# Reshaping a minibinder against a PqqD family peptide chaperone

The target was an HPr-rel-A system PqqD family peptide chaperone from Undibacterium, possibly a single domain of it: MSHIIKKNPPLSPLWSLASPAQLCIRVWEDDETAVVYDARSGDTHLIEPLGLAILSLLRDEPHNIASINLQLTSLYAPEDHVSIFDLIPTVLRDMHDVGLIVEIPA

The starting design was an 82-residue minibinder: MSSEKFLDKAEFVAELLLESGKISEENSIHISGSYENAEEEAENFISAFEKLGLDAEVIEEEPKSDTRVTYRIEIYRSRRRR

Co-folded model of the target and the binder:
């Protein structure tokens, strides 16, 4: 029994947009912000630059936290990396709490 | 603070809410961030809506952590038509 299965570490969840067809996203590139209108609830969300960067990645495909960190490395100066990477989990949670993104199994 | 950048955003939101029939009902605008940043953004957004002839106010403050908050803003048709 014990020799049959190699235990894998838990996989990080994939993040995906919740109901992409129901989200109306408009981007203002001059200040790197966006407004997301959620037709499911009628709610509107003001999205800060880090949230917009994450949402842009998720519009293309699902990502886990490691791939989000990797992709965002090219968007920020190295001196900002520590502060940005510390914020990413919090921004993901905020967007998840308001229903913009969901976890899906890896 | 200059609300010109927020005016374009407020206009987009107002047009969507007007076309959907959701102004003065169960619509809300969510602004998340640190307490200082989110409060300032909420004030700018409210000011932008008022320039468009709509009343707006924060109806709920939802703490997310010791340092982060979400404000919910509702928008109403102004009784004073500018």
């Amino acid at each position: 029994m014990s020799h049959i299965i190699k235990k894998n570490p838990p996989l990080s969840p994939l993040w995906s947009l919740a109901s992409p067809a129901q989200l109306c996203i408009r981007v203002w590139e001059d200040d790197e912000t966006a407004v997301v209108y959620d037709a499911r609830s009628g709610d509107t969300h003001l999205i800060e630059p880090l949230g917009l960067a994450i949402l842009s990645l998720l519009r293309d495909e699902p990502h886990n936290i490691a791939s989000i960190n990797l992709q965002l490395t090219s968007l920020y100066a190295p001196e900002d990396h520590v502060s940005i990477f510390d914020l990413i989990p919090t921004v993901l949670r905020d967007m998840h709490d308001v229903g913009l993104i969901v976890e899906i199994p890896a | 603070m200059s609300s010109e950048k927020f005016l374009d955003k407020a206009e987009f939101v107002a047009e969507l809410l007007l076309e959907s029939g959701k102004i003065s009902e169960e619509n809300s605008i969510h602004i998340s961030g640190s307490y200082e940043n989110a409060e300032e953004e909420a004030e700018n957004f409210i000011s932008a809506f008022e320039k468009l002839g709509l009343d707006a106010e924060v109806i709920e403050e939802e703490p997310k952590s010791d340092t982060r908050v979400t404000y919910r803003i509702e928008i109403y048709r102004s009784r004073r038509r500018r």

The site had three parts. Target W28, V35, Y37 and L46 offered a largely hydrophobic face to the binder's first helix. Target residues 42 to 46 formed a strand whose backbone paired with the binder's first strand. Beside it, target E48 and a helix bearing D94 and D97 presented negative charges to binder K64 and R68.

Every structure and binding outcome here was computed, and none came from an experiment. Each candidate was made by replacing binder residues in the running best and was compared with that design.

## The first helix and its surroundings

K9R was predicted to improve binding greatly. In the first helix, lysine had touched target W28, V35 and L46, hydrogen-bonded to T33 and formed a salt bridge with D31. Arginine kept W28, bonded to the backbone of T33 and paired with D30 instead, while binder K5 gained contacts with target D30 and E32. Arginine's broad, charged tip may have suited this acidic loop better. The candidate became the running best.

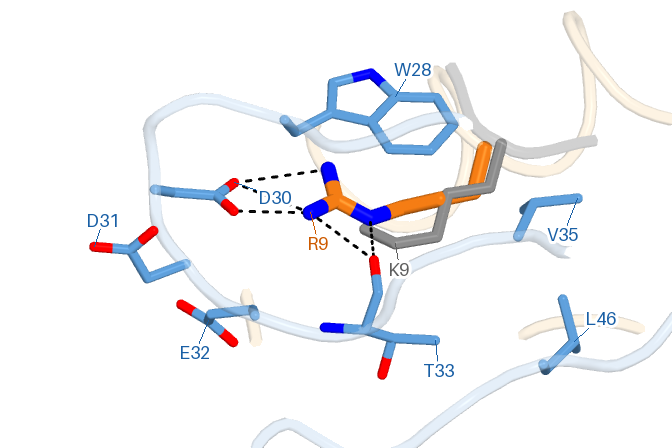
K9R near target W28, D30, D31 and T33, with the old side chain in gray, the new one in orange and target residues in blue. Dashes in these pictures mark polar contacts in a single prediction; the text follows the consensus of the predictions, so the two can differ.

R9M+S34F+N37K+F45L outperformed the running best in silico. Methionine gave up the salt bridge but lay against target W28, T33, V35 and L46, as a flexible, nonpolar chain readily can. Binder F34, in the first strand, reached target L87, which serine had not. In the second helix, binder position 37 stayed off the target and L45 lost phenylalanine's contact with target L46. The new hydrophobic contacts may have outweighed the losses, though no single replacement could be credited. All four were carried forward.

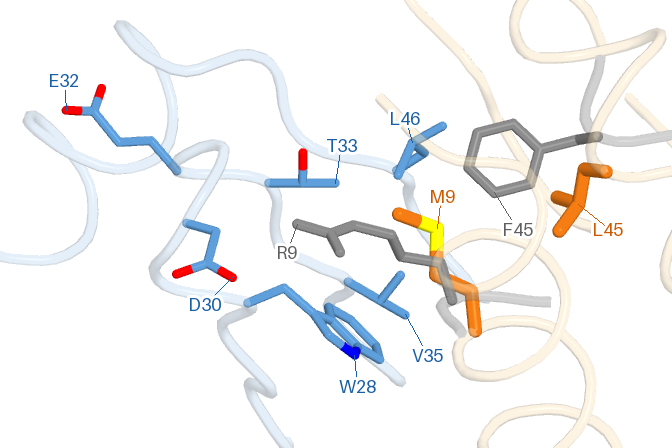
R9M and F45L, shown with target W28, D30, T33, V35 and L46.

S2V+L16P+F34N+K64S gave a poorer predicted binder. Binder position 2 was out of contact before and after. Proline, which tends to disrupt helices, lost leucine's contact with target Y37, and asparagine lost target L87. Binder S64, in a loop, traded the salt bridge with target D97 for hydrogen bonds to R93 and D94. Any of these could have contributed.

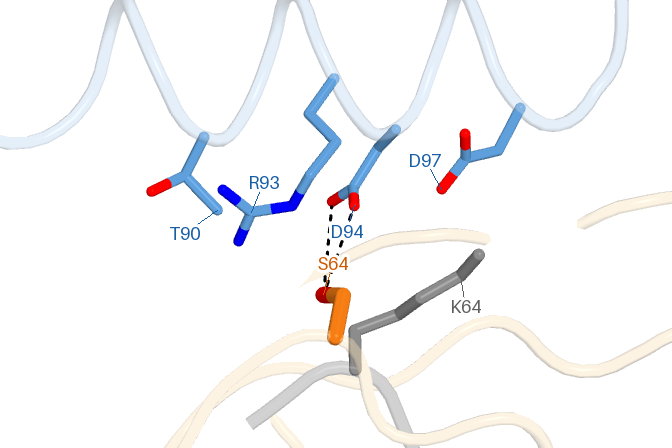
K64S beside target R93, D94 and D97.

S2E left predicted binding essentially unchanged and was not kept. Neither serine nor glutamate held a contact from this spot near the binder's N terminus. Binder R68 picked up target L87, without evident benefit.

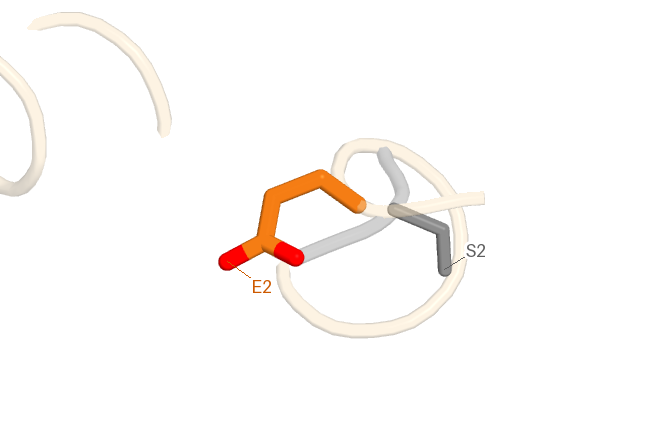
S2E, with no target residue near enough to be drawn.

M9G+F12Y+L16I+E41R underperformed badly in silico. Glycine, lacking a side chain, only grazed the patch that methionine had covered. Binder Y12 lost phenylalanine's contacts with target R26 and V35, and I16 lost target Y37. In the second helix, binder position 41 left target L46 for D30 and T33, and the binder settled differently. The new salt bridge to D30 apparently could not offset the loss of so much packing along the first helix.

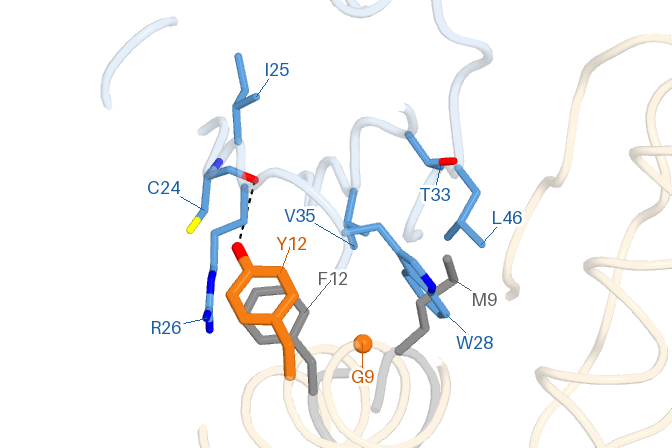
F12Y and M9G, shown with target R26, W28, T33, V35 and L46.

## The paired strands and the flanking patches

M9F+H30M+S32R+G33N was predicted to impair binding severely. No reliable bound arrangement emerged, so the new contacts could not be read. Previously, binder H30 had paired through its backbone with target T44 and L46 while touching D43, H45 and V98, and binder S32 and G33 had only skimmed the target. Larger residues along this strand, or a rigid ring in place of M9, may have crowded the interface.

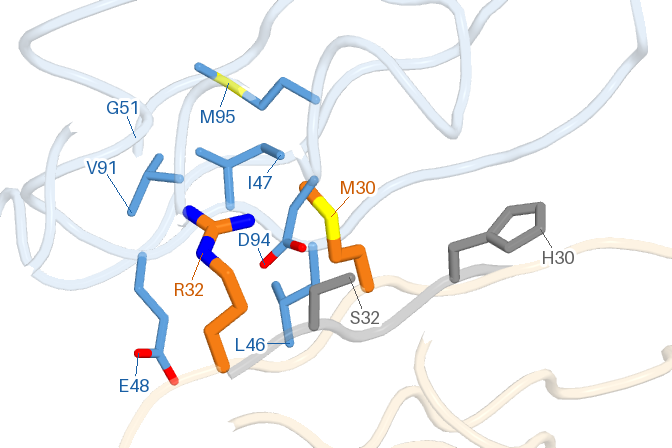
H30M and S32R, shown with target L46, E48, V91, D94 and M95.

S32I alone made a far poorer predicted binder. Serine had lain lightly against target L46, E48 and D94. Isoleucine formed backbone hydrogen bonds with L46 and E48 and nestled against I47 and M95. These apparent gains did not explain the result, but they showed that added contacts need not mean a better design.

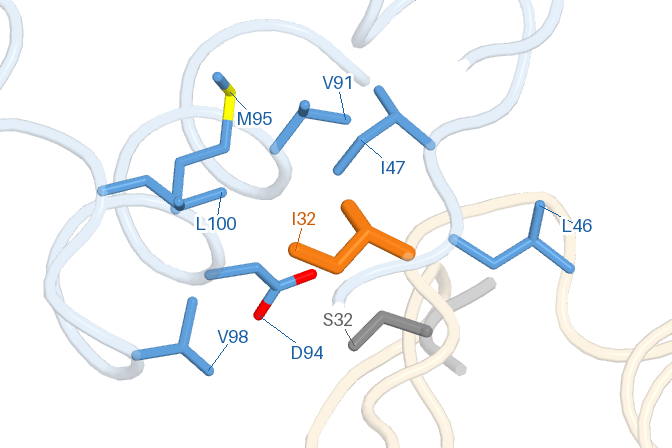
S32I among target L46, I47, D94 and M95.

M9I+L16N+E26T+R68E was predicted to impair binding greatly. The branched isoleucine retained target W28 and V35 but missed T33 and L46. Binder N16 still touched target Y37, while T26 lost a marginal loop contact. In the third strand, binder R68 had formed salt bridges with target E48 and D94 and leaned on T90, and glutamate did none of this. Reversing the charge beside those acids was a plausible cause, though not an isolated one.

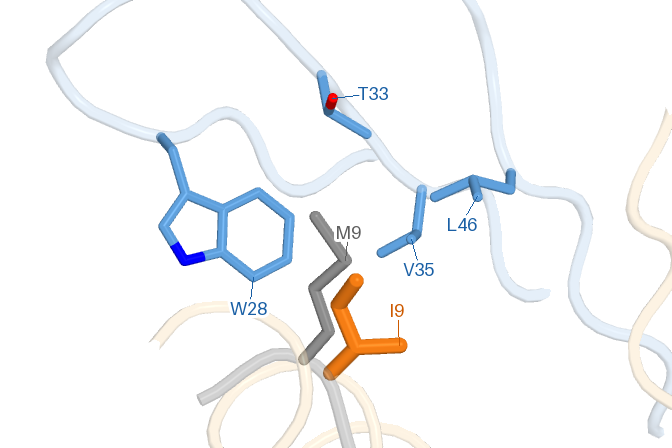
M9I facing target W28, T33, V35 and L46.

M9F+F34L+E41W+K64P fell far below the running best in silico, and the model found no dependable placement for it. The replaced residues had all touched the target: M9 around W28, F34 at L87, E41 at L46 and K64 at D97. Both candidates with M9F had now ended this way, which cast suspicion on the ring, but each carried other replacements.

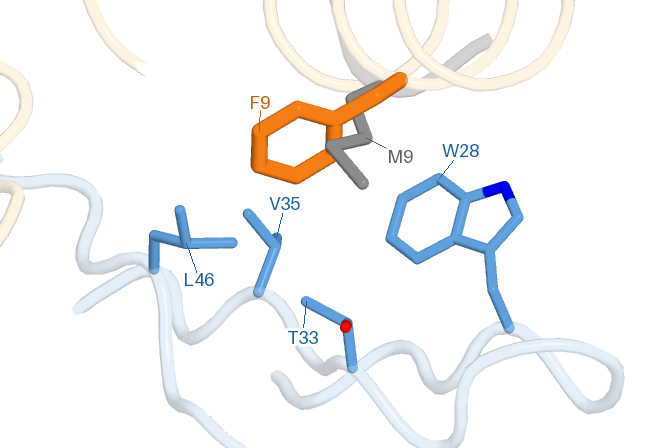
M9F, shown with target W28, T33, V35 and L46.

L16F+L17M+K64R+R68H was a much poorer predicted binder. In the first helix, binder F16 kept target Y37 and added C24, while position 17 remained peripheral. Binder R64 paired with both target D94 and D97, though it approached the like-charged R93. Binder H68 retained target T90 but lost the salt bridges with E48 and D94. Histidine is shorter than arginine and mostly uncharged, so that loss may have outweighed the gains.

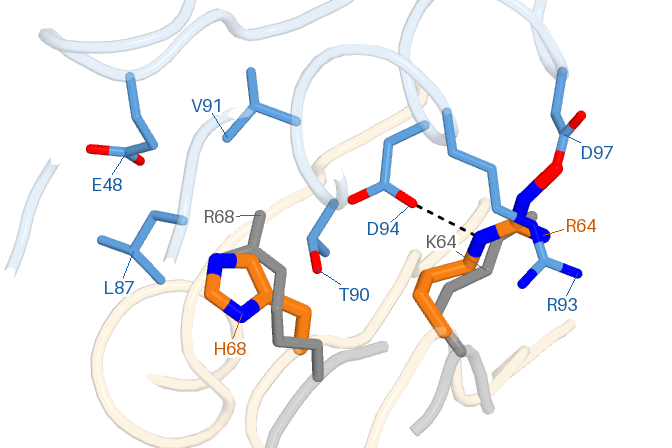
K64R and R68H, shown with target E48, T90, R93, D94 and D97.

I29R on its own was predicted to impair binding sharply. Isoleucine had rested on target T44, whereas arginine lay against G42. The strand pairing changed too: the backbone bonds from binder S28 to target T44 and from H30 to target L46 disappeared, and binder S32 bonded to L46 instead. A branched, hydrophobic residue here probably helped hold the strands in register.

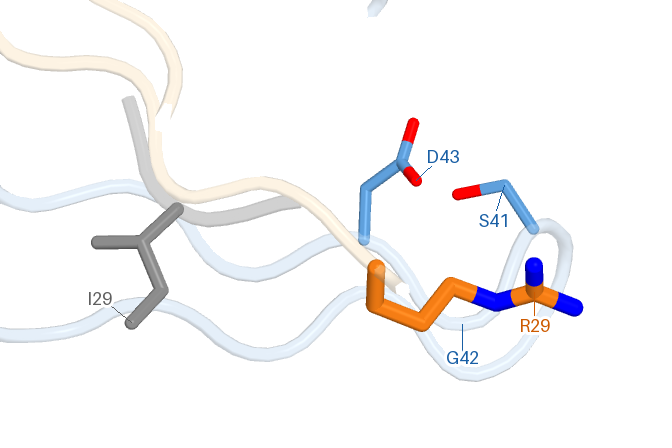
I29R near target S41, G42 and D43, with the old binder overlaid on the new pose.

## The acidic patch and its neighbors

L17S+H30N+K64N+R68V underperformed by a wide margin in silico. Binder position 17 stayed at the fringe. Binder N30 preserved the backbone pairing and hydrogen-bonded to target H45, but lost histidine's contacts with D43 and V98. Binder N64 offered target D94 only a hydrogen bond, and V68 hardly reached the target. The salt bridges from both positions were gone, which plausibly cost much of the predicted binding.

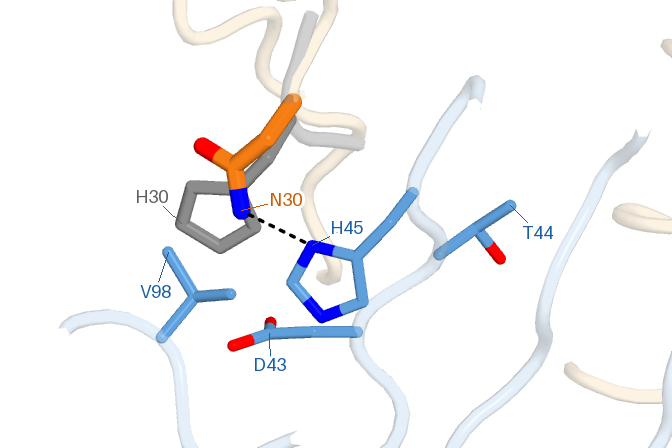
H30N beside target D43, T44, H45 and V98.

E19A+K22E+S28K+K64R was predicted to improve binding. Binder position 19 remained off the target, and E22 gave up lysine's contacts with target S41 and G42. Binder K28 kept the backbone pairing with target T44 and added a hydrogen bond involving the backbone with D43. Binder R64 formed salt bridges with target D94 and D97, despite the nearby R93, where lysine had reached only D97. This time R68 remained, and two arginines may have matched the acidic patch well, although the credit belonged to the set. This candidate became the running best.

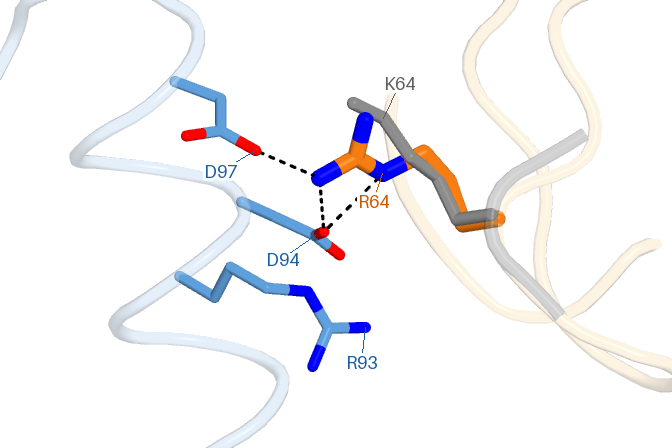
K64R facing target R93, D94 and D97.

D8L+L16M+I31L+F34W was a poorer predicted binder. Each replacement kept its partner: binder position 8 touched target W28, 16 touched Y37, 31 touched L46 and 34 touched L87. Methionine also reached target C24, while binder R68 lost target T90. Such similar contacts left the decline largely unexplained.

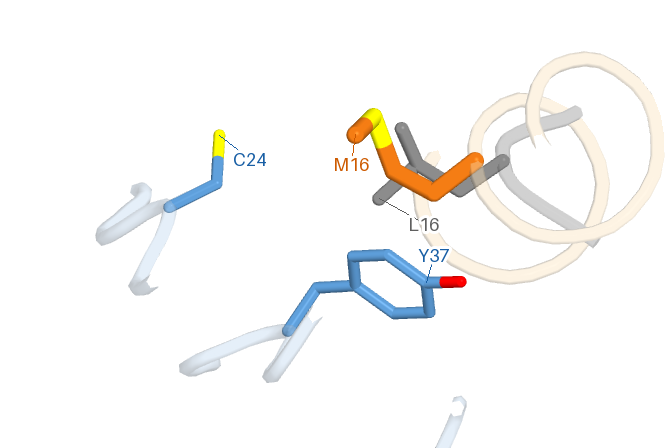
L16M next to target C24 and Y37.

D8E+F12Y+I29K+R64S was predicted to impair binding heavily. Binder E8 hydrogen-bonded to target W28, where aspartate had simply touched it, and Y12 kept phenylalanine's partners. Binder K29 lost target T44, and S64 exchanged salt bridges for hydrogen bonds. The binder moved, with S32 rather than K28 now pairing with target T44. As with I29R, a long, charged residue at position 29 accompanied a slipped strand, suggesting a common cause.

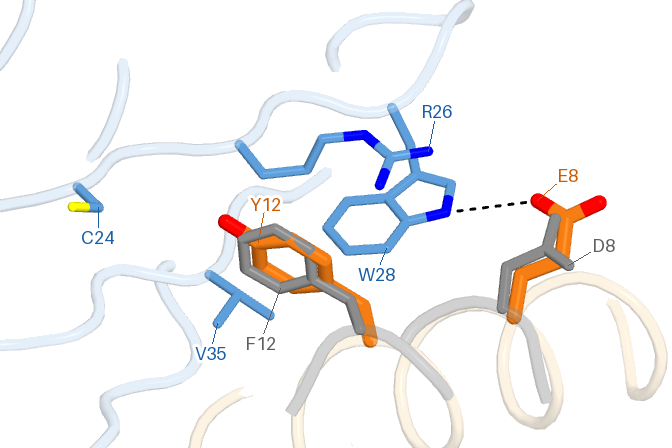
F12Y and D8E, shown with target C24, R26, W28 and V35.

L16G+E26R+R64H+R72N strongly underperformed in silico. Glycine lost target Y37 and may have loosened the first helix. Binder positions 26 and 72 gave up faint contacts with target D43 and V98, respectively. Binder H64 still touched target D94 and D97 and hydrogen-bonded to D97, but formed no salt bridge, so proximity alone seemed a poor substitute for charge.

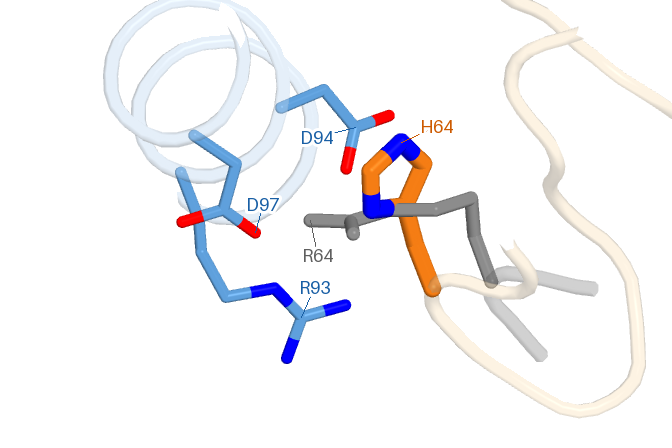
R64H beside target R93, D94 and D97.

## The first strand and its leading loop

S32I, made on the newer running best, again gave a far poorer predicted binder. Serine had brushed target L46 and E48. Isoleucine now met H45 and V98, while binder R68 lost target L87 and T90. The contacts differed from the earlier attempt but the outcome matched, suggesting that this position could not take a bulky, branched residue without disturbing the fit.

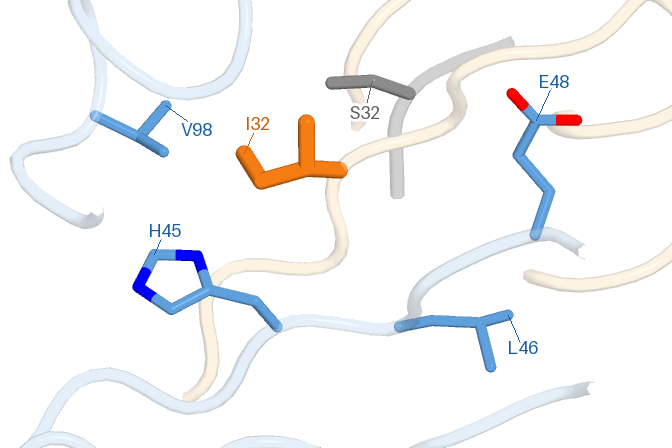
S32I among target H45, L46, E48 and V98.

N27S performed about as well as the running best in silico and was not adopted. In the loop before the binder's first strand, asparagine had skimmed target S41, G42 and D43, whereas serine sat against G42. This small exchange at the rim seemed to matter little.

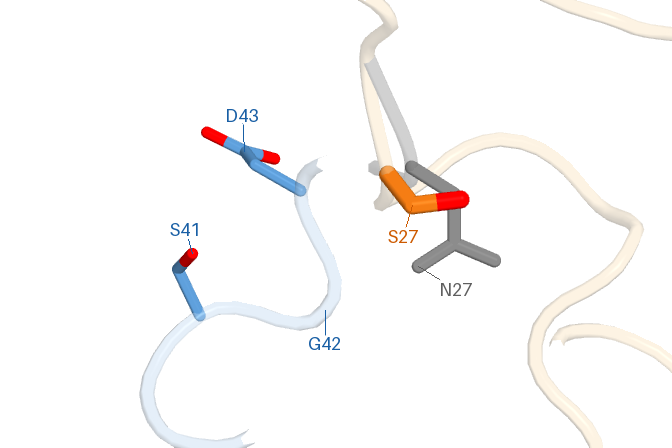
N27S near target S41, G42 and D43.

## The whole interface

The best design overall came from the E19A+K22E+S28K+K64R candidate: MSSEKFLDMAEFVAELLLASGEISEENKIHISGFYEKAEEEAENLISAFEKLGLDAEVIEEEPRSDTRVTYRIEIYRSRRRR

Relative to the start it carried K9M+E19A+K22E+S28K+S34F+N37K+F45L+K64R. It was a far better predicted binder, and its interface was modelled with confidence.

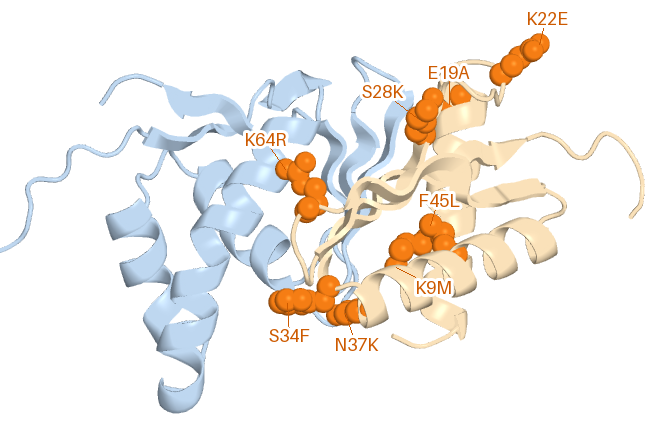
The final complex, with the target in pale blue, the binder in pale orange and side chains that differ from the start as orange spheres.

On the face formed by target W28, V35, Y37 and L46, the predictions favored binder M9, F12 and L16. Position 9 appeared to suit a long, flexible side chain: arginine beat lysine, and methionine served in the best design, whereas candidates with glycine, isoleucine or phenylalanine fared badly. Every candidate that altered F12 or L16 also underperformed, although always alongside other replacements.

Along target D43 to L46, the predictions favored an undisturbed strand pairing through binder positions 28 and 30, with hydrophobic I29 against target T44, H30 against target H45 and I31 against target L46. They favored the small serine at binder position 32, and the best design placed F34 on target L87. The clearest things to avoid were I29R and S32I, each predicted to be very damaging by itself.

At target E48, D94 and D97, the predictions favored long, positively charged side chains at binder positions 64 and 68, with arginine at both in the best design. Every candidate that removed either charge was a poorer predicted binder, even when hydrogen bonds took the place of the salt bridges.